The surface this antibody covered was mostly a stretch of β-strands and the short loop between them, with a helix at one side. Charged side chains lay close to hydrophobic ones, and some backbone was open to hydrogen bonding. It belonged to a dinitrogenase iron-molybdenum cofactor biosynthesis domain-containing protein from the TACK group of archaea.

Target sequence: MKYLIPLQENSGITSRISFHFGRSPYYAIVTHDQSADKIEMEIRSISSISHGELCGAGDLVEKAGVDAVIVKGIGPKAIQILRERGVKIYMTSSESLNQVIEEIKTGKLRSAGGDVLCR

Starting antibody Fv: VH: QVQLQQSGAELARPGASVKLSCKASGYTFTNFYISWVKQRTGQGLEWIGENLPLLGETYHNEKFRGKATLTADKSSSTAYVQLSSLTSEDSAVYFCARHSVSRGLHYWGQGTLVTVSA VL: DVLMTQTPLSLPVSLGDQASISCRSSQSLLDSKGNNRLEWYLQKPGQSPKLLIYKASNRASGVPDRFSGSGSGTDFTLKISRVEAEDLGVYYCFQNLQRPETFGGGTKLEIK

In silico complex, binder last:
């Protein structure tokens, strides 16, 4: 399963999670092979077109074949677009990428409900 | 380009230890598993184990528990296998390979020959 | 451990022939997403193994379309539609569904 996580910076697994899904400077792409219990990660920068709801993040979702996003917050238009594309939305209160990776490995991800915080 | 450069051939006596290296370049070393594979002369391939430097995770084939120790040095982008208490059964070519979860063992080192003789 | 059994052990061919190599696993290689965690590798003499097929049927980058993989569960086949001299060597199947990951015993493709 392939996840997209918005980041404030590129400090490897210590990178802080961004509150701004569509407007983050970096995104982690984490691939979890549940059957073999394997993790791979890549961090990509979004430097040119990163405004509106999905801008550069939308391109990563499509081109990287992302199955889900893991976010601290996400706007209602972005939620609608991702759900129309069949992309799952998970919420996290974790501060860093390594904590999110642990949530992925242990299956502790929280699905977005009707009360998703928008920021 | 992705490259895995392995250390040179080793000659060792029974009971000694050797440490083989696999230096990675052309990608972010910490983000992928490095797998180790043994091939005895004229025989097949045998999976030793793997290491993910990102998380410090190491997994050994139980057959190699106590024989092979897998480590990695993030600062030099180098993976290692240390073989201990060598016997003639440890004489083989040892390969490192980068594992991709989606694509398998796409990139291989050139192999390191280990010869154990009295 | 997952036992991987290849047949034949040796496959003599003439150039231009079709070749077929079998791999059987002691357990199903289907993962929870429905992918068969089976790979095929070619090792030419004096060289490192090279990935040909992953997930049973997907050709790796740069692998000619004369190579095809098929099968599901426990029974898998690698086919070469027209053998060329560069295809000679030892073929291995490999499972990466569970640790320890395991290779088949190999099939040597050689000229008659």
């Amino acid at each position: 399963m392939k996840y997209l996580i918005p980041l404030q910076e590129n400090s490897g697994i210590t990178s802080r999670i961004s509150f701004h899904f569509g407007r983050s400077p970096y995104y982690a792409i984490v691939t979890h092979d549940q059957s073999a219990d394997k993790i791979e990660m890549e961090i990509r920068s979004i430097s040119s077109i990163s405004h509106g709801e999905l801008c550069g993040a939308g391109d990563l979702v499509e081109k990287a074949g992302v199955d889900a996003v893991i976010v601290k917050g996400i706007g209602p238009k972005a939620i609608q677009i991702l759900r129309e594309r069949g992309v799952k939305i998970y919420m996290t209160s974790s501060e860093s990428l390594n904590q999110v990776i642990e949530e992925i490995k242990t299956g502790k991800l929280r699905s977005a409900g009707g009360d998703v915080l928008c920021r | 380009q992705v490259q895995l450069q392995q250390s040179g051939a080793e000659l060792a006596r029974p009971g000694a230890s050797v440490k083989l290296s696999c230096k990675a370049s052309g990608y972010t070393f910490t983000n992928f598993y490095i797998s180790w594979v043994k091939q005895r002369t004229g025989q097949g391939l045998e999976w030793i184990g793997e290491n993910l430097p990102l998380l410090g995770e190491t997994y050994h084939n139980e057959k190699f528990r106590g024989k092979a120790t897998l480590t990695a040095d993030k600062s030099s982008s180098t993976a290692y296998v240390q073989l201990s208490s060598l016997t003639s059964e440890d004489s083989a070519v040892y390969f490192c390979a980068r594992h991709s979860v989606s694509r398998g063992l796409h990139y291989w080192g050139q192999g390191t020959l280990v010869t154990v003789s009295a | 451990d997952v036992l991987m059994t290849q047949t034949p052990l040796s496959l003599p061919v003439s150039l231009g022939d079709q070749a077929s190599i079998s791999c059987r696993s002691s357990q199903s290689l289907l993962d929870s997403k429905g992918n068969n965690r089976l790979e095929w590798y070619l090792q030419k003499p004096g060289q490192s193994p090279k990935l040909l097929i992953y997930k049973a049927s997907n050709r790796a980058s740069g692998v000619p379309d004369r190579f095809s993989g098929s099968g599901s569960g426990t029974d898998f086949t690698l086919k070469i539609s027209r053998v060329e001299a560069e295809d000679l060597g030892v073929y291995y199947c490999f499972q990466n569904l569970q640790r320890p990951e395991t290779f088949g015993g190999g099939t040597k493709l050689e000229i008659k």

Every structure and binding effect here was predicted from computer models, and none was measured. Numbering is sequential along each chain. Antibody residues carry VH or VL, and unlabelled residues are the target's. Each variant was built on and compared with the parent, the best design up to that point.

The predicted effect of VH N31T with VL D31N and R99V was much weaker binding. In the parent, VH Asn31 hydrogen-bonded to the Met41 backbone, VL Asp31 sat near the like-charged Asp33, and VL Arg99 bonded to the Ala36 backbone while resting against Lys38. Valine cannot make that side-chain bond, but the variant had no reliable pose to confirm a cause.

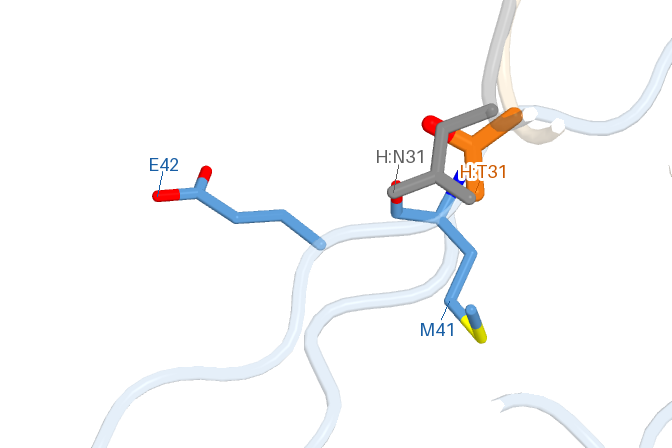
VH N31T overlaid on the parent's pose near Met41 and Glu42, with the old side chain gray, the new one orange and target residues blue. Dashes in these pictures mark polar contacts in a single prediction; the description keeps to bonds found in a majority of the models.

VH E50K with Y59S was predicted to underperform the parent badly. VH Glu50 had formed a salt bridge with Lys38, whereas VH Tyr59 only grazed Asp37. The model could not place this variant confidently, though putting one lysine opposite another was a plausible problem.

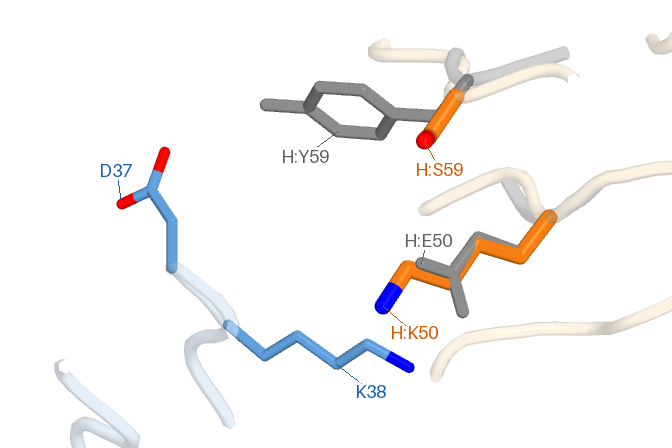
VH E50K and Y59S overlaid on the parent's pose beside Asp37 and Lys38.

The form carrying VH N31Y and VL L97S performed worse than the parent in the model. A bulky ring replaced the small amide against Met41, and serine replaced a leucine that brushed Ser35 and Ala36. With the pose uncertain, neither could be singled out.

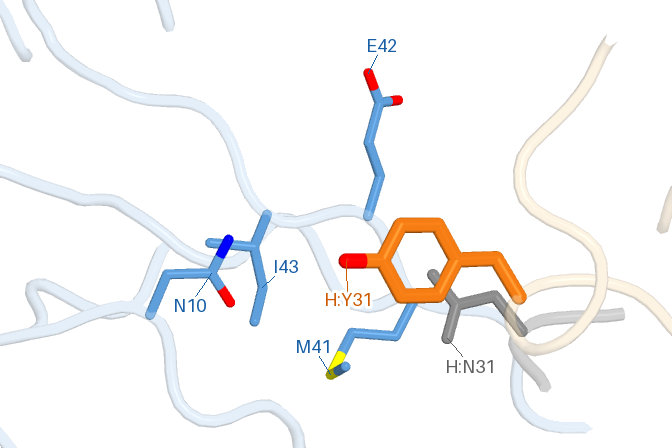
VH N31Y near Asn10, Met41, Glu42 and Ile43.

For VH Y33R with L54K, predicted binding was far weaker than the parent's. VH Tyr33 had lain against Lys38 and Ile39 and bonded to the Ile39 backbone, while VH Leu54 touched Ile13 and Met41. No dependable pose emerged, but positive charges probably suited these largely hydrophobic contacts poorly.

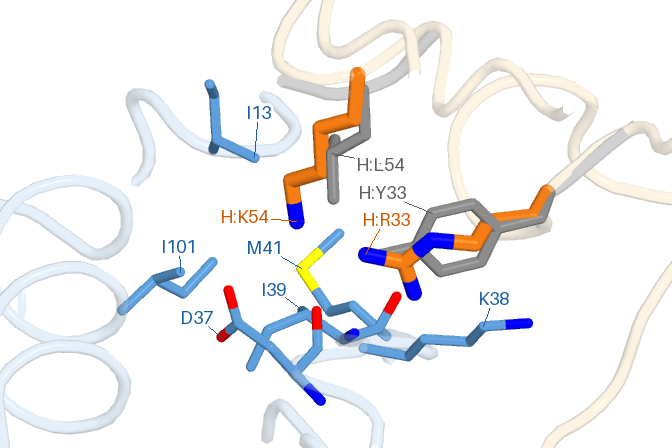
VH Y33R and L54K overlaid on the parent's pose among Ile13, Lys38, Ile39 and Met41.

The expected effect of VH V101I with VL L97F was stronger binding. The longer VH Ile101, in CDR-H3, kept valine's contacts with Thr31, Asp33, Lys38 and Glu40, including a backbone hydrogen bond to Glu40, and also reached Ile39. VL Phe97 settled against Ser35 and bonded to it through its backbone, and VL Arg37 gained a bond to Ser35 too. A closer fit at either site may have helped, and this variant became the parent.

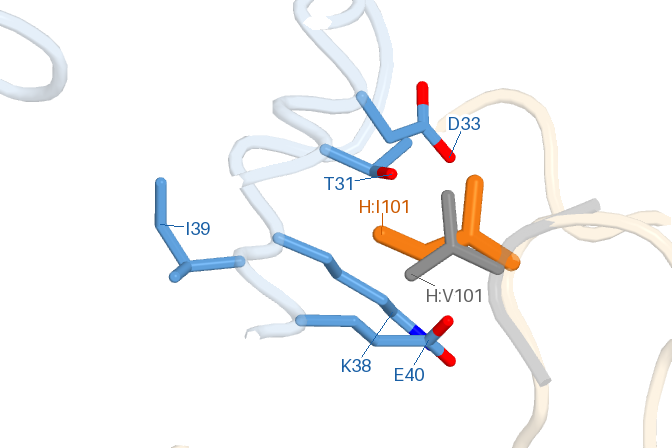
VH V101I among Thr31, Asp33, Lys38, Ile39 and Glu40.

VH N31I with I101F ranked far below the new parent in predicted binding. Isoleucine gave up the amide that bonded to Met41, and phenylalanine may have been too large for the space between Thr31 and Glu40. The modelled arrangement was too uncertain to tell.

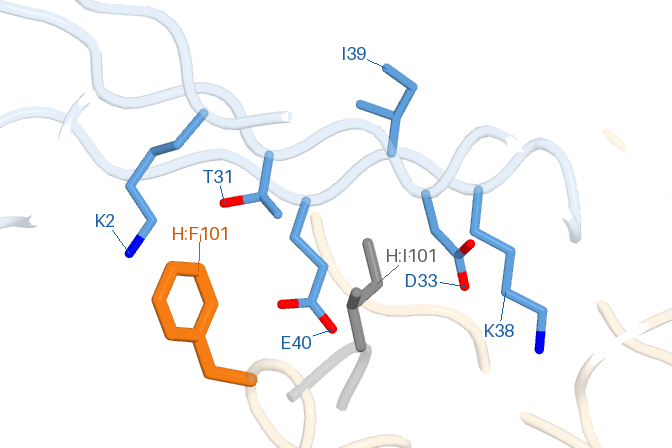
VH I101F overlaid on the parent's pose near Thr31, Asp33, Lys38 and Glu40.

The VH N31T and L54M form was computed to perform on a par with the parent, which stayed in place. Threonine preserved bonding to the Met41 backbone, and methionine still covered Ile13 and Met41. Elsewhere, the VH Tyr33 bond to Ile39 and a salt bridge from VL Lys33 to Asp67 disappeared. Threonine's acceptability here suggested that the first variant had suffered from its VL substitutions.

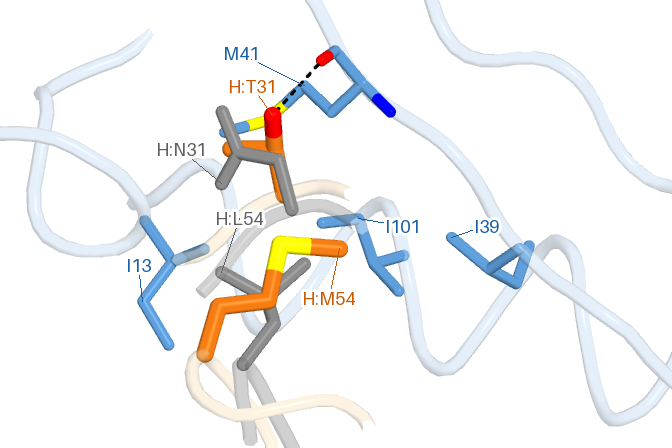
VH N31T and L54M beside Ile13, Ile39 and Met41.

With VH F32Y, I101L and H106Y, modelled binding was stronger than the parent's. VH Tyr32 lay against Glu40 as phenylalanine had, VH Leu101 kept isoleucine's contacts except Ile39, and VH 106 made no lasting contact before or after. The contacts did not explain the gain, but all three substitutions were carried forward.

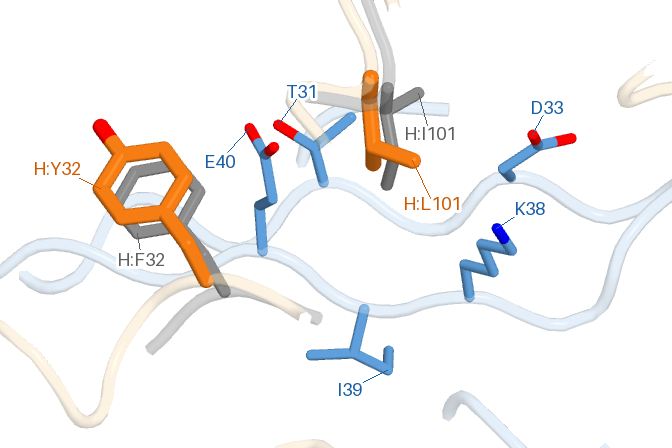
VH I101L and F32Y near Thr31, Asp33, Lys38 and Glu40.

VH L101I with VL E101R was expected to weaken binding. Isoleucine regained Ile39. VL Arg101 gave up glutamate's salt bridge to Lys38, placing a positive charge near it, and instead leaned on Ala36 and bonded to its backbone. VL Arg99 shifted from Ala36 and Lys38 to a salt bridge with Asp37, and VH His99 gained a bond to Lys38. Apparently these exchanges did not pay off in this combination.

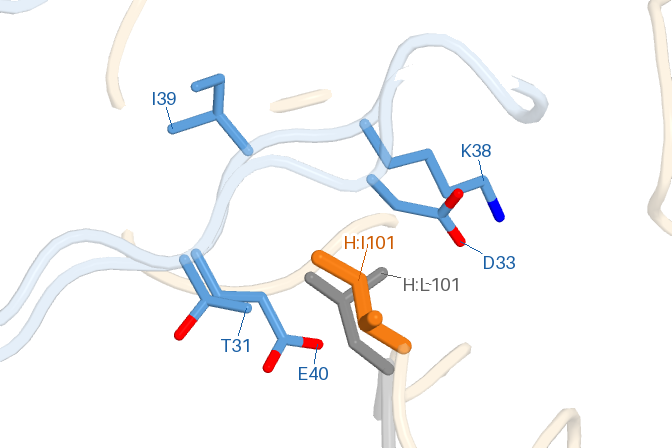
VH L101I among Thr31, Asp33, Lys38, Ile39 and Glu40.

VL R37K with E101R was predicted to outperform the parent, and replaced it. VL Lys37 retained arginine's salt bridge to Asp33 and hydrogen bond to Ser35. Once again VL Arg101 took over Ala36, VL Arg99 moved to Asp37 and VH His99 bonded to Lys38. A similar rearrangement had thus accompanied opposite outcomes, so the charge reversal could not be judged apart from its partner substitution.

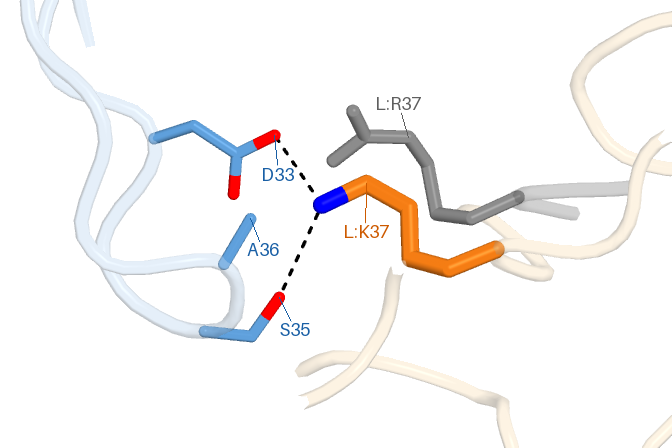
VL R37K beside Asp33, Ser35 and Ala36.

The VL F97L, R99H and R101K form fared far worse than the parent in the prediction. These CDR-L3 residues had held Ser35, Asp37 and Ala36, respectively, with VL Arg99 providing a salt bridge and a bond to the backbone. No convincing pose was found, but shorter side chains may have lost their hold on the loop.

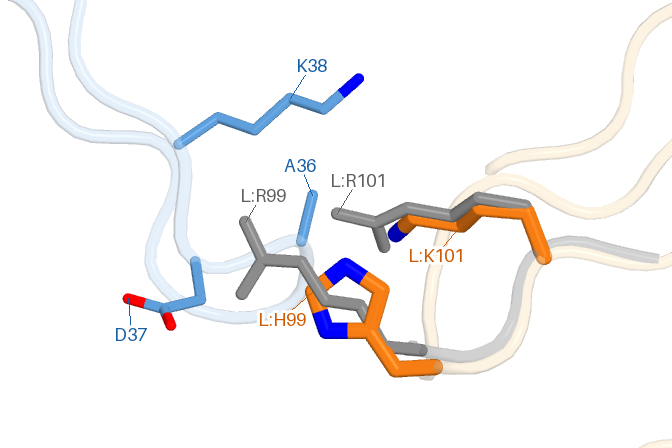
VL R99H and R101K overlaid on the parent's pose near Ala36, Asp37 and Lys38.

For VH L52W with VL D31G and R99V, computed binding was much weaker. Tryptophan added bulk where leucine had just skimmed Ile39, glycine removed the charge near Asp33, and valine could not pair with Asp37. The placement was unreliable, yet this repeated the poor showing of the other variants lacking VL Arg99.

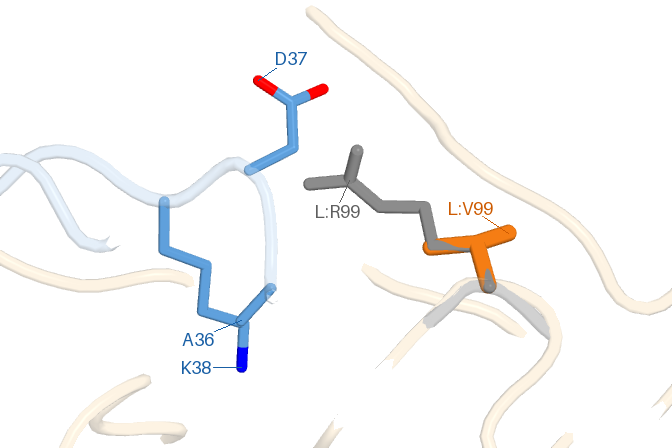
VL R99V overlaid on the parent's pose near Ala36, Asp37 and Lys38.

The modelled effect of VH L101A with VL R101F was weaker binding. Alanine kept the backbone bond to Glu40 but no longer packed against Thr31 or Glu40. Phenylalanine touched Ala36 and Lys38 without arginine's hydrogen bond. Several neighbouring contacts also went, including the VH His99 bond to Lys38, and new ones from VH Leu55 and VL Phe97 seemingly failed to compensate.

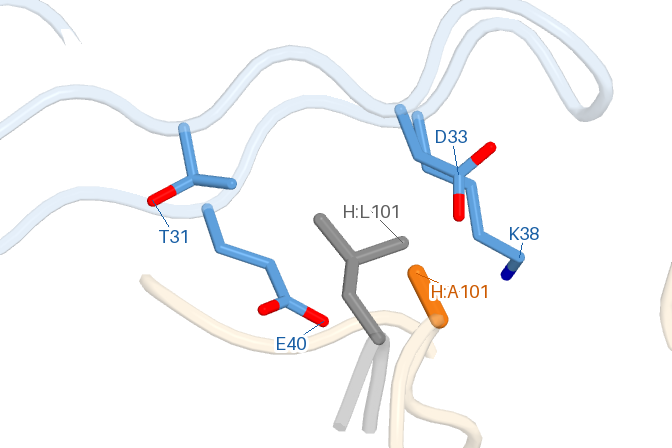
VH L101A among Thr31, Asp33, Lys38 and Glu40.

VH L55A and L101Q with VL D31E fell far short of the parent in the model. Alanine shortened a side chain that had touched the target's Ile101, glutamine made the central CDR-H3 contact polar, and glutamate kept a negative charge near Asp33. Lost hydrophobic packing was a reasonable suspect, although there was no trustworthy pose to check.

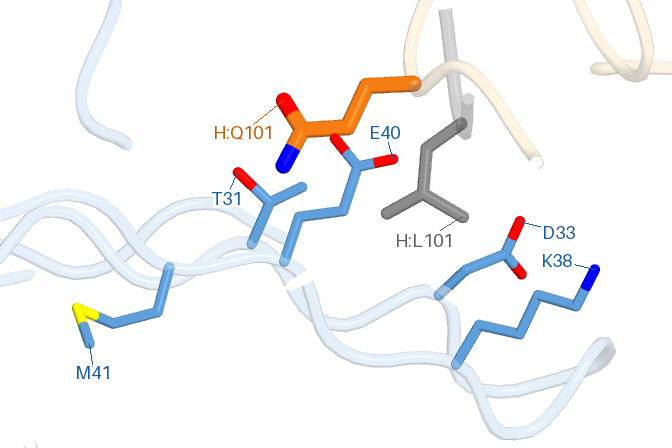
VH L101Q overlaid on the parent's pose near Thr31, Asp33, Lys38 and Glu40.

The VH L52S, L101I and S102E form was expected to bind better than the parent, and took its place. VH Ile101 made the same contacts as leucine, while neither VH Ser52 nor VH Glu102 engaged the target consistently. VL Phe97 gained a backbone-to-backbone bond with Ala36, but VH Asn31 lost its bond to Met41 and VH Leu55 loosened from the target's Ile101. These shifts offered no clear reason for the improvement.

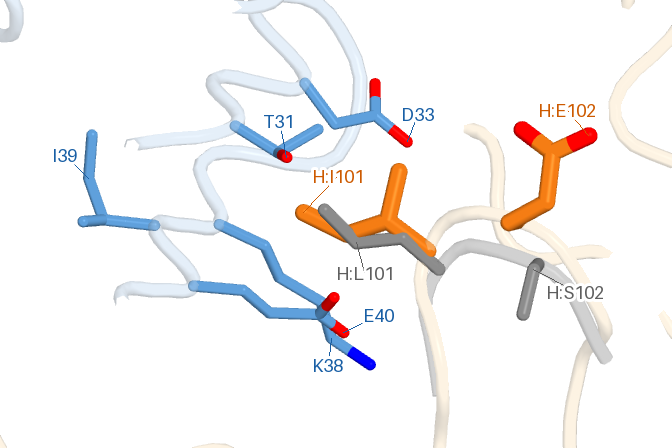
VH L101I and S102E near Thr31, Asp33, Lys38 and Glu40.

With VH Y33F and L54I plus VL F97K, predicted binding was far weaker than the parent's. Lacking the hydroxyl, VH Phe33 kept Lys38 but lost both packing and hydrogen bonding with Ile39. VH Ile54 traded Ile13 for Glu40 while keeping Met41. VL Lys97 preserved phenylalanine's contacts, though VL Lys37 let go of Ser35. The VH losses seemed the likelier cause, even with VH Asn31 back on Met41.

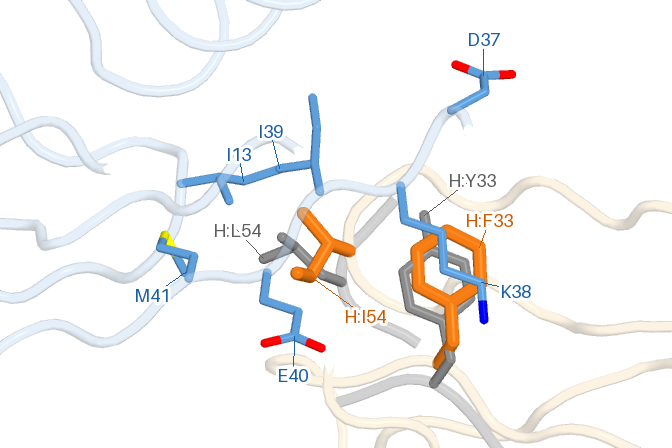
VH L54I and Y33F among Ile13, Lys38, Ile39, Glu40 and Met41.

The predicted effect of VH T30Y, E50D and L55F was weaker binding. VH Tyr30 came only lightly against Gly12 and Met41, VH Asp50 kept the Lys38 salt bridge, and VH Phe55 spread over the target's Ile13, Ile39 and Ile101. VL Lys37 lost its bond to Ser35, but contacts mostly grew, leaving the decline unexplained.

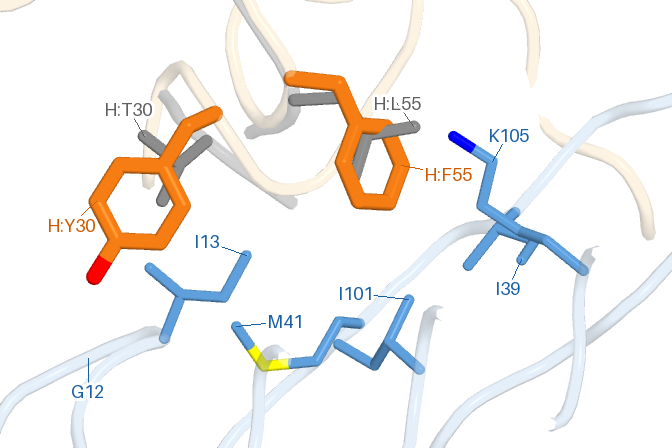
VH L55F and T30Y near Gly12, Ile13, Ile39, Met41 and the target's Ile101.

The best design overall was the variant that introduced VH L52S, L101I and S102E. Relative to the start, it carried VH F32Y, L52S, V101I, S102E and H106Y, and VL R37K, L97F and E101R. Its interface was modelled confidently, and its predicted binding was far better than the starting antibody's.

Final Fv: VH: QVQLQQSGAELARPGASVKLSCKASGYTFTNYYISWVKQRTGQGLEWIGENSPLLGETYHNEKFRGKATLTADKSSSTAYVQLSSLTSEDSAVYFCARHSIERGLYYWGQGTLVTVSA VL: DVLMTQTPLSLPVSLGDQASISCRSSQSLLDSKGNNKLEWYLQKPGQSPKLLIYKASNRASGVPDRFSGSGSGTDFTLKISRVEAEDLGVYYCFQNFQRPRTFGGGTKLEIK

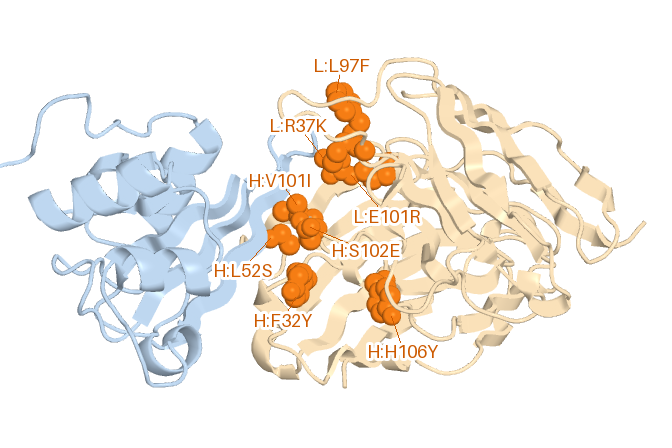
The final complex, with the target pale blue, the antibody pale orange and side chains that differ from the start as orange spheres.

For this target, the predictions favored a binder that gripped the stretch from Asp33 to Met41 through both side chains and backbone. At its centre they preferred a medium aliphatic residue, isoleucine or leucine, at VH 101. Around it sat tyrosine at VH 32 against Glu40, tyrosine at VH 33 for Ile39, and leucine or methionine at VH 54 over Ile13 and Met41. Glutamates at VH 50 and 57 paired with Lys38 and Lys105. On the loop side, the favored set was VL Lys37 for Asp33 and Ser35, VL Phe97 against Ser35, VL Arg99 for Asp37 and VL Arg101 for Ala36.

The predictions argued against tiny, aromatic or polar residues at VH 101, positive charges at VH 33, 50 or 54, and giving up VL Arg99 or the hydroxyl of VH Tyr33. Because substitutions always came in groups, these preferences remained inferences, and extra contacts alone did not guarantee stronger predicted binding.